# Minibinder interface with a Pseudomonadota glutathione S-transferase family protein

Target, a glutathione S-transferase family protein from Pseudomonadota: MMPALRLHGYAVSNYFNIVRAALIEKNVEFEIVTVRASQQPDFLAHSPMGKIPVLETPQGWMSETVAILEYIEDTQDGPCLHPVDPYLRARGRQIINIIQMYVEAQVRTLYPGVFMDGKNSPETVEAVRRMLIRASSALGRFGAPWPFLLGKELSYADLFAYYCFDIAERVTCFEYGRSLLAETEGLKAWFALMSKRASSRVVMADFDSALGSYLIEKNAAYNLGNEKWKNYAQRNA

Starting binder: MDDFELFYEDLMLYIEEMMMIIYRYLNGEMTEEEFEEEMEEFMEELKEHVKSFIYHLRRKKKNGDGDDEDDDRRLS

Folding the sequences together gives this model.
Amino acid sequence: MMPALRLHGYAVSNYFNIVRAALIEKNVEFEIVTVRASQQPDFLAHSPMGKIPVLETPQGWMSETVAILEYIEDTQDGPCLHPVDPYLRARGRQIINIIQMYVEAQVRTLYPGVFMDGKNSPETVEAVRRMLIRASSALGRFGAPWPFLLGKELSYADLFAYYCFDIAERVTCFEYGRSLLAETEGLKAWFALMSKRASSRVVMADFDSALGSYLIEKNAAYNLGNEKWKNYAQRNA
Amino acid sequence: MDDFELFYEDLMLYIEEMMMIIYRYLNGEMTEEEFEEEMEEFMEELKEHVKSFIYHLRRKKKNGDGDDEDDDRRLS
């Protein structure tokens, strides 16, 4: 018997991993359907921008990570990932928007030179660096997380941030020789705590394996064997 | 749930990770050098988490209960 929810995507995708982690944290049964982003008409019929993740439900298909997270919270039982208090919910969305637009989207423009065989122009690298400094300052204004971004309880803001910062940290260590997590008080400690969750361990094991194959496939400059943050920091100090 | 109960829940996650590192080492899944590196990283992460908790408690003490922290009547 197939589960009612099917999550379409690929383990290298940080946004796919956010939704997968949320389903795991809520103890929701689901099936993974491995697929990459595509502009083919059949895929666009289910994901208008051609991006992953895509959630397949008995009622139809949906794309866009935050919309999927809100749907899962509204329709699935299990541990609550959406604050009851409307102000905290809005703060969670505020944090997600800052990370999505001013961290992840910025860092993604550097993927060609980091995770693929392209080159990143010095102008783009510098523009991203400047925006990441502003975003780190902005995130610092919310206060140090303890234990989570919105306070006592895990929320989808933590899941969204964790997987976005994992990718962003790899890129900033590679391109700048500097830890992005270190730019905001308490964020490194929060990241380490998040990495110890059962959901994080399962999702990141698959991510690490898939990333290794992806980097070889793309002939990437980024190398898992030399990506430890200590080595990058020393190389660029 | 109070701050120490939350901290206790966090520590359980650290204990679980430590146990997994130990089991992997004993099962031959890592070299001694890899074990030492993972344990050193783990201990540093735990130390930073404890510092973060202490910082949280100190910040909450300054902001919580208002003036009681600075009241000379309570220097005892």

All structures and binding effects here were computed rather than measured, and may be mistaken.

## Binder helices 1 and 2

What p.Tyr14Asp, p.Tyr55Asn and p.His56Val did to predicted binding was weaken it severely. Binder Tyr14 had rested on target Lys196 and His56 on target Trp146, while Tyr55 had grazed target Glu185. The candidate could not be docked with confidence and was dropped. Losing ring-shaped side chains may have removed needed packing, but no single mutation could be blamed.

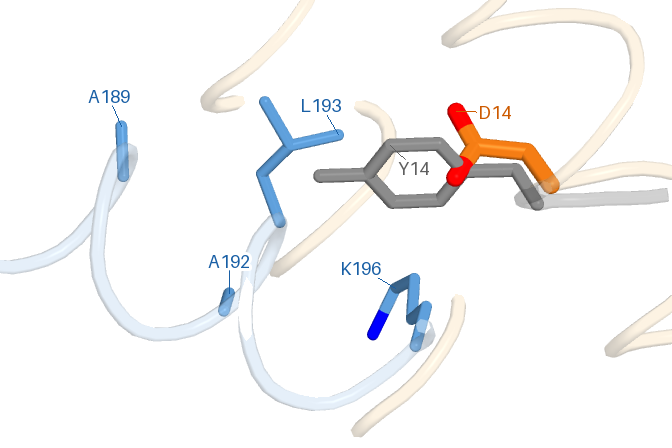
Binder p.Tyr14Asp, with the old side chain in gray, the new one in orange, and target Ala189, Ala192, Leu193 and Lys196 in blue. Here and below, any dashes link polar atoms that lie close in one sampled model; the description keeps to bonds found in a majority of the models.

In the p.Glu37Arg variant, predicted recognition of the target was intact. Neither side chain at this helix 2 position held a stable contact, which probably let it tolerate the charge reversal. The pose moved, but the starting design remained the running best.

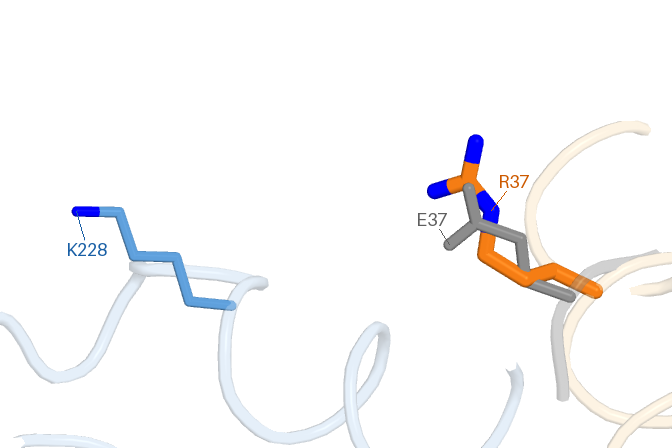
Binder p.Glu37Arg near target Lys228.

Curator note — with p.Tyr14Phe, p.Glu17Asp and p.Leu75Arg in place, the modelled binder plausibly bound better. In helix 1, Phe14 kept the tyrosine's packing on target Lys196. Asp17 retained the salt bridge to Lys196 and added one to target Arg201, so the shorter acid seemed well placed between these bases. Position 75 in helix 3 made no lasting contact either way, and binder Met20 lost its packing on Arg201 as the pose adjusted. All three mutations were carried forward, their separate shares unknown.

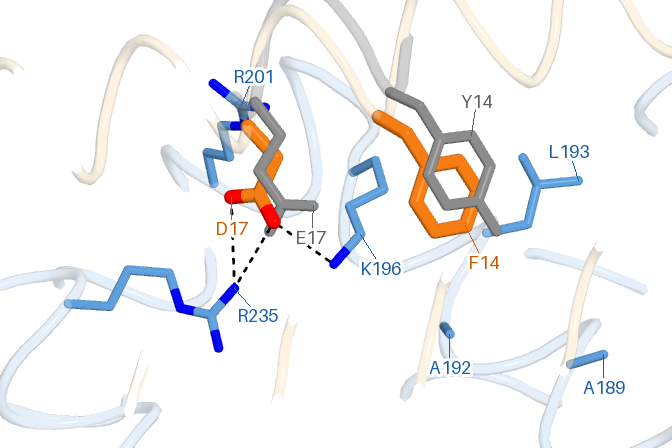
Binder p.Glu17Asp and p.Tyr14Phe with target residues including Leu193, Lys196 and Arg201.

What p.Tyr55Asn and p.Asp71Ser did to computed binding was strengthen it. Binder Tyr55, in helix 2, had by then lain against target Ala144, whereas Asn55 only brushed target Glu185. Position 71 stayed uninvolved. In the altered pose, binder Phe14 reached target Leu193 and binder Arg59 formed a salt bridge with Glu185, suggesting an indirect gain from reseating the helices. Both mutations were kept. Asn55 was thus tolerable, casting more suspicion on positions 14 and 56 in the first candidate.

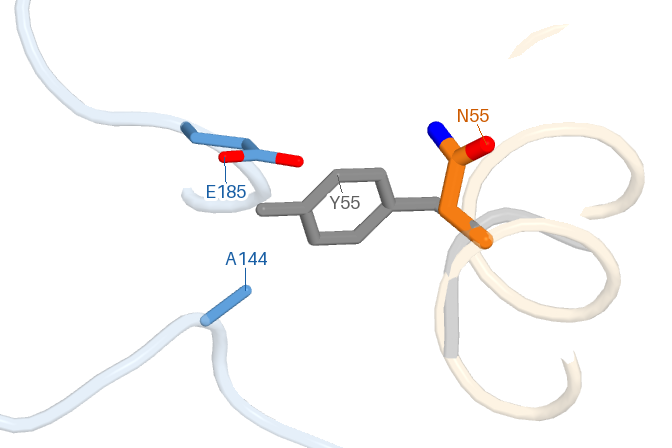
Binder p.Tyr55Asn beside target Ala144 and Glu185.

In the p.Glu34Gln, p.Glu44Val and p.Arg59Tyr variant, predicted recognition was poorer. All three lay in helix 2. Position 34 had no regular partner, and Val44 gave up only a glancing touch on target Gln234. Uncharged Tyr59 could not replace the salt bridge to target Glu185, and binder Phe14 also slipped off target Leu193. The broken charge pair was the likeliest cause, though it was not tested alone. The candidate was set aside.

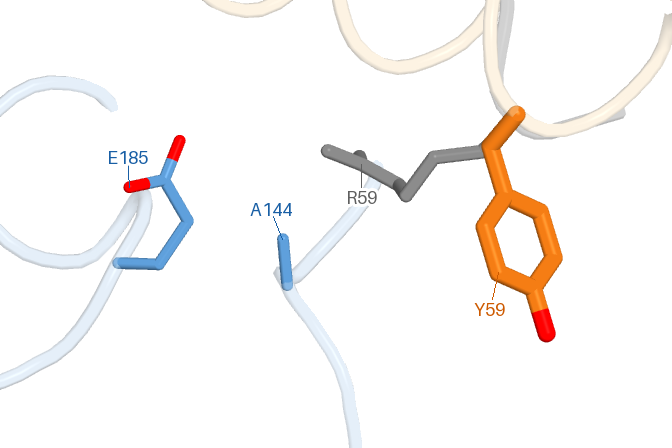
Binder p.Arg59Tyr beside target Ala144 and Glu185.

## The binder's tail and the patch around target Leu193

Curator note — with p.Ser76Tyr in place, the binder was expected to bind about the same. The terminal serine had been free of the target, and the tyrosine merely skimmed target Tyr87. As the pose changed, binder Met1 lost a backbone hydrogen bond to target Lys152. The running best stood.

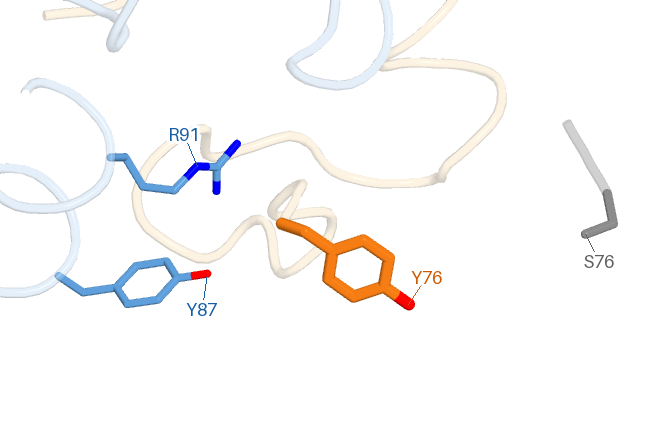
Binder p.Ser76Tyr near target Tyr87 and Arg91.

What p.Phe14Glu and p.Met20Glu did to modelled binding was weaken it sharply. In helix 1, Glu14 still leaned on target Lys196 but no longer covered target Leu193, and Glu20 lost the methionine's faint contact with target Arg201. The displaced binder gained packing of Glu48 on target Ala189 and a hydrogen bond from Asn55 to target Glu185, without compensating. Nearby positive charges evidently did not make acids suitable here, perhaps because position 14 needed to cover a nonpolar surface. Neither mutation was kept.

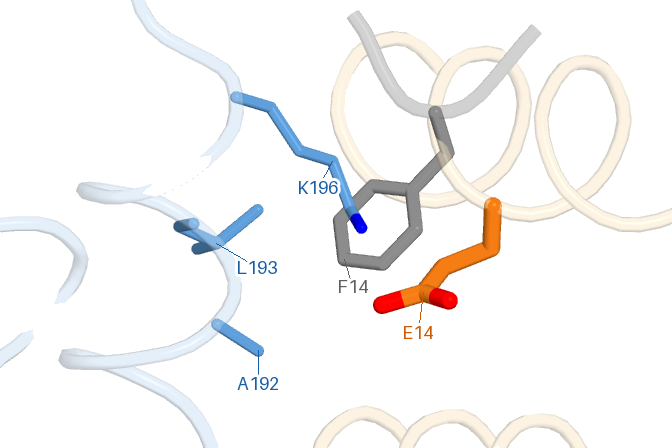
Binder p.Phe14Glu against target Ala192, Leu193 and Lys196.

In the p.Asp10Thr, p.Glu41Asp and p.Phe53Lys variant, computed recognition was essentially unchanged. Thr10 in helix 1 added target Pro147 to the aspartate's contact with target Leu193. In helix 2, Asp41 lost a marginal touch on target Asn231, and Lys53 lay against target Trp146 as the phenylalanine had. Binder Leu6, Phe14 and Glu48 gained packing on target Pro147, Ala192 and Ala189, respectively. A gain at position 10 might have been offset by losing the ring at 53, but the contacts could not settle this. The running best was retained.

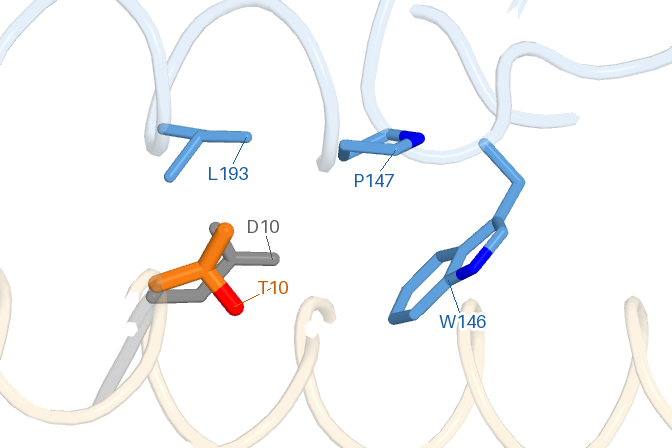
Binder p.Asp10Thr by target Trp146, Pro147 and Leu193.

Curator note — with p.His49Tyr, p.Asp72Tyr and p.Ser76Tyr in place, the predicted binder plausibly bound better. Tyr49 in helix 2 met target Trp146 and Leu193, as the histidine had, but with a larger ring. Position 72 in helix 3 had no consistent contact, while Tyr76 now packed against target Gln94 and hydrogen-bonded to it. Binder Phe14 extended onto target Ala192 in the new pose. Since p.Ser76Tyr alone had been neutral, the gain seemed to need at least one of the other tyrosines. All three entered the running best.

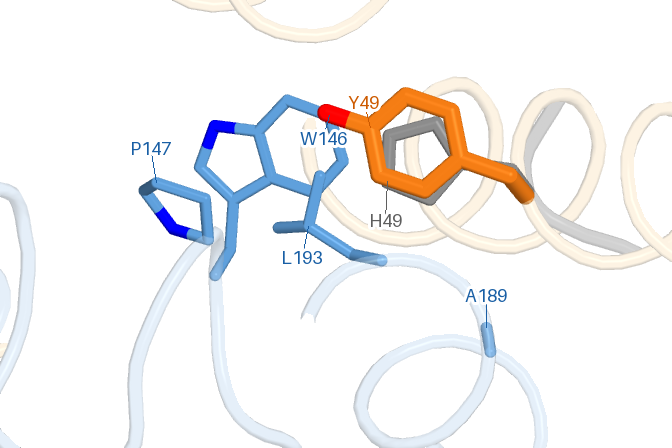
Binder p.His49Tyr among target Trp146, Pro147, Ala189 and Leu193.

## The binder's connecting loop and helix 1

What p.Asp65Leu did to predicted binding was leave it much as it was. Neither residue at this loop position engaged the target, so the added hydrophobic side chain apparently had nothing to cover. It was not adopted.

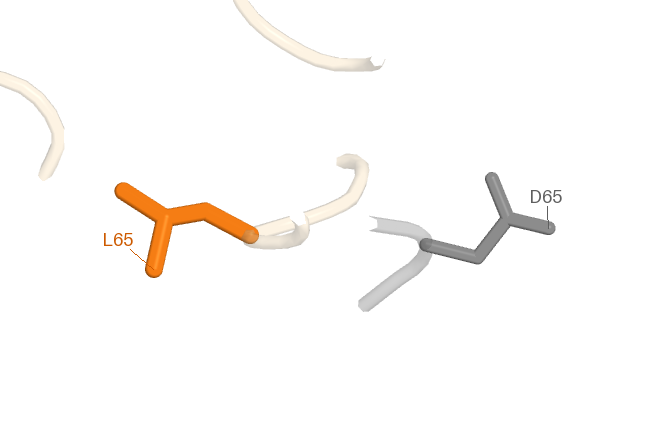
Binder p.Asp65Leu, with no target residue close enough to draw.

In the p.Phe14Met and p.Asp17Arg variant, modelled recognition was far poorer. Binder Phe14 had spanned target Ala192, Leu193 and Lys196, and Asp17 had paired with target Lys196 and Arg201. No reliable pose emerged for the candidate, which was discarded. Arginine would be expected to repel those bases, and flexible methionine might cover the patch less well than a ring, but the two effects were not separated.

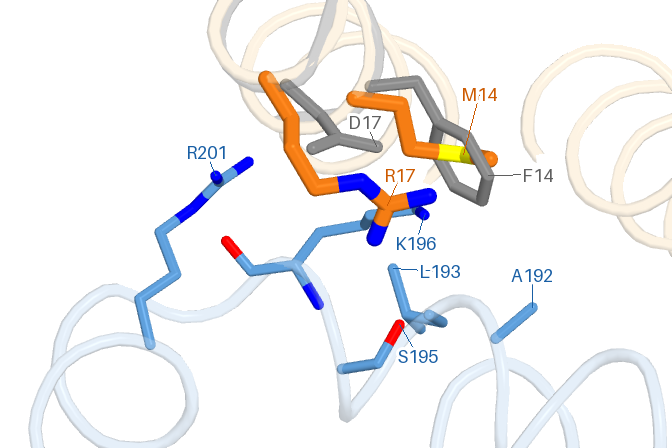
Binder p.Asp17Arg and p.Phe14Met with target Ala192, Leu193, Ser195, Lys196 and Arg201.

Curator note — with p.Asp10Leu in place, the binder was computed to bind better. The aspartate had packed only on target Leu193, whereas the leucine also reached target Pro147 and Phe148. The pose adjusted, bringing binder Leu6 onto Pro147 and binder Glu48 onto target Ala189. Because this mutation came alone, it earned the credit, probably by replacing a charge with a hydrocarbon side chain in nonpolar surroundings. It became the running best.

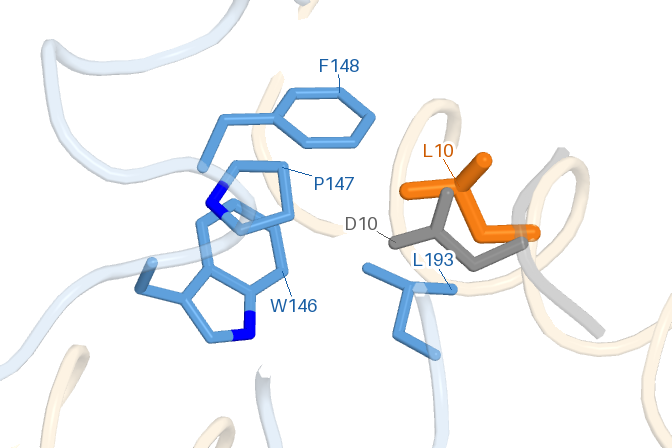
Binder p.Asp10Leu among target Trp146, Pro147, Phe148 and Leu193.

## Binder helix 3 and the interface margins

What p.Phe4Lys, p.Leu26Arg and p.Arg74Tyr did to expected binding was leave it about level. Positions 4 and 26 in helix 1 stayed clear of the target. In helix 3, Tyr74 settled on target Tyr87 and Leu88 in a shifted pose, where the arginine had had no stable partner. That packing brought no net benefit, and the mutations were not kept.

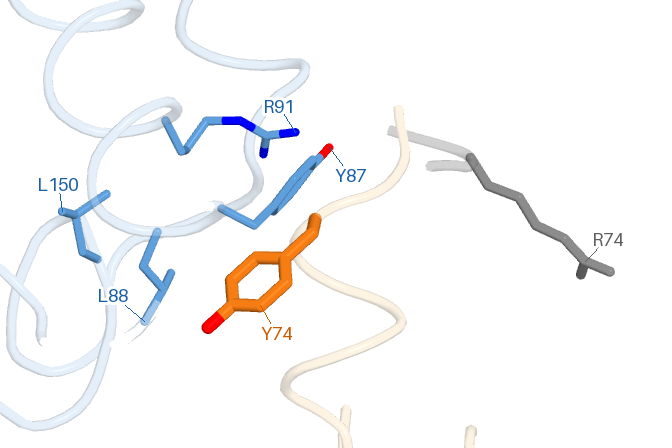
Binder p.Arg74Tyr near target Tyr87, Leu88, Arg91 and Leu150.

In the p.Glu32Lys, p.Leu57Arg and p.Arg74Tyr variant, predicted recognition was preserved. Helix 2 positions 32 and 57 made no sustained contact before or after. The pose moved, and binder Tyr74 this time lay on target Arg91, a change of partner that suggested it had no well-defined seat. The running best was unchanged.

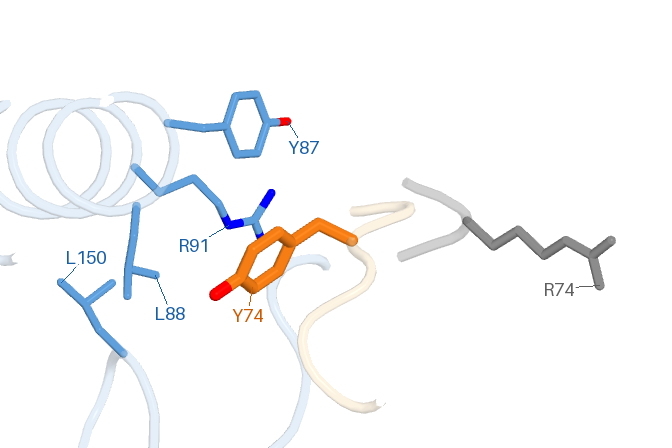
Binder p.Arg74Tyr with target Tyr87, Leu88, Arg91 and Leu150.

Curator note — with p.Met12Lys in place, the modelled binder plausibly bound the same. This helix 1 position was out of contact with either side chain. Elsewhere, binder Tyr72 gained packing on target Leu150 while binder Asp3 lost its salt bridge to target Lys152, changes that may have cancelled. Met12 stayed.

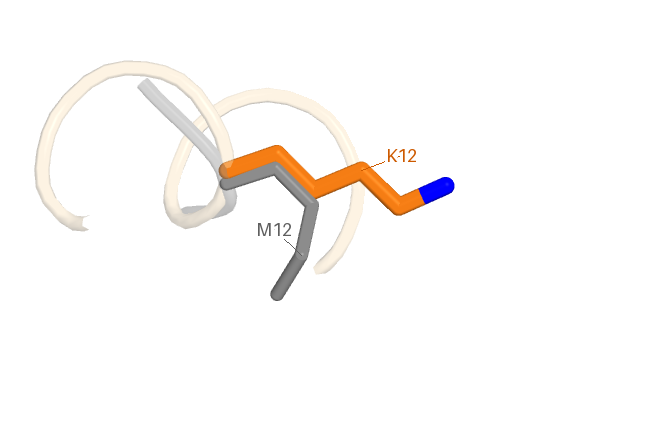
Binder p.Met12Lys, with no target residue near enough to show.

What p.Glu45Lys and p.Arg75Leu did to computed binding was weaken it greatly. In helix 2, Lys45 kept the glutamate's packing on target Ala192 but lost the salt bridge to target Lys196, presumably setting like charges side by side. Binder Arg75 had by then come to rest on target Phe142 and Gly143, contacts the leucine did not make. Binder Asp17 also lost its packing on target Arg201 as the pose moved. Either mutation could have contributed, and both were rejected.

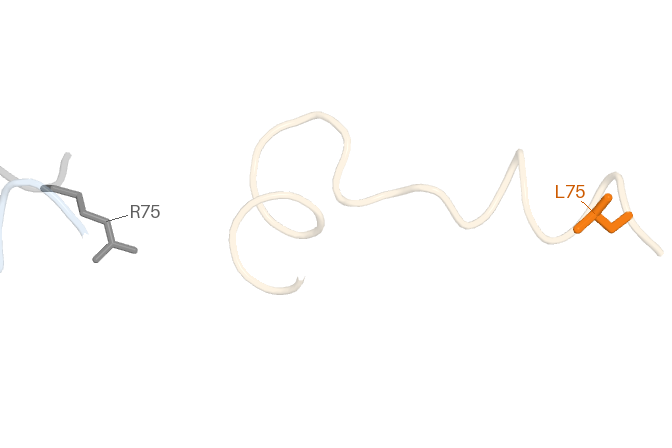
Binder p.Arg75Leu, with no target residue within drawing range.

In the p.Arg74Tyr variant, predicted recognition held steady. Unlike the arginine, binder Tyr74 packed on target Tyr87 and Leu88 and hydrogen-bonded to target Asp85, again with a change of pose. The contacts did not explain the lack of improvement, but the result matched both earlier candidates carrying this tyrosine. It was not carried forward.

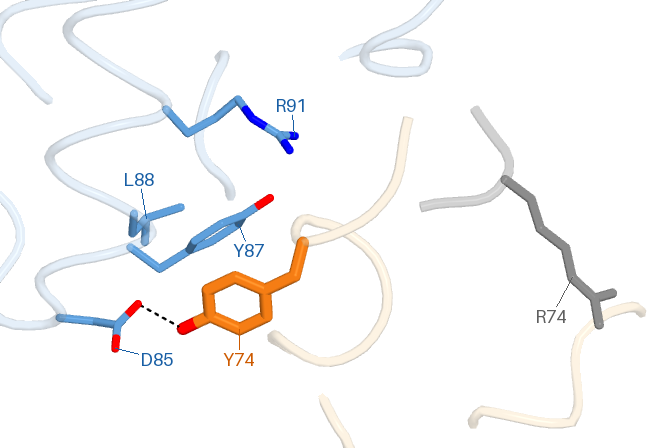
Binder p.Arg74Tyr beside target Asp85, Tyr87, Leu88 and Arg91.

## The whole interface

The best design overall was the p.Asp10Leu candidate, which also carried p.Tyr14Phe, p.Glu17Asp, p.His49Tyr, p.Tyr55Asn, p.Asp71Ser, p.Asp72Tyr, p.Leu75Arg and p.Ser76Tyr. It was predicted to bind far better than the starting design, with a confidently modelled interface.

Final binder: MDDFELFYELLMLFIEDMMMIIYRYLNGEMTEEEFEEEMEEFMEELKEYVKSFINHLRRKKKNGDGDDEDSYRRRY

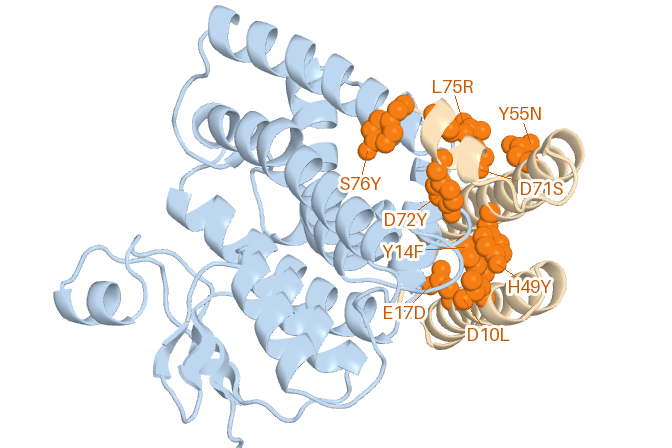
The final complex, with the target in pale blue, the binder in pale orange, and side chains that differ from the start as orange spheres.

The predictions favored nonpolar cover for the target's Trp146, Pro147, Phe148, Ala192 and Leu193. Leucine at binder position 10 had the clearest support, and phenylalanine suited position 14. Binder Leu6, Phe7, Phe53 and His56 surrounded Trp146, although lysine at 53 was tolerated in one combination. Tyr49 arrived with an improvement but was not among the final model's contacts.

Around this patch, the models favored complementary charges: binder Asp17 facing target Lys196 and Arg201, Glu45 facing Lys196, Arg59 facing target Glu185, and Asp3 facing target Lys152. At the tail, binder Tyr72 and Tyr76 lay on target Arg91, Tyr76 hydrogen-bonded to target Gln94, and Arg75 covered target Phe142 and Gly143, though none of these was shown to help alone.

The predictions argued against acids at binder position 14, positive charges at 17 or 45, and giving up Phe14, His56, Arg59 or Arg75, with the caution that each such change was tried only alongside others. Mutations away from the contact surface offered little on their own, as did the extra tyrosine at 74. The favored binder had a well-filled hydrophobic center and kept the charge pairs at its rim.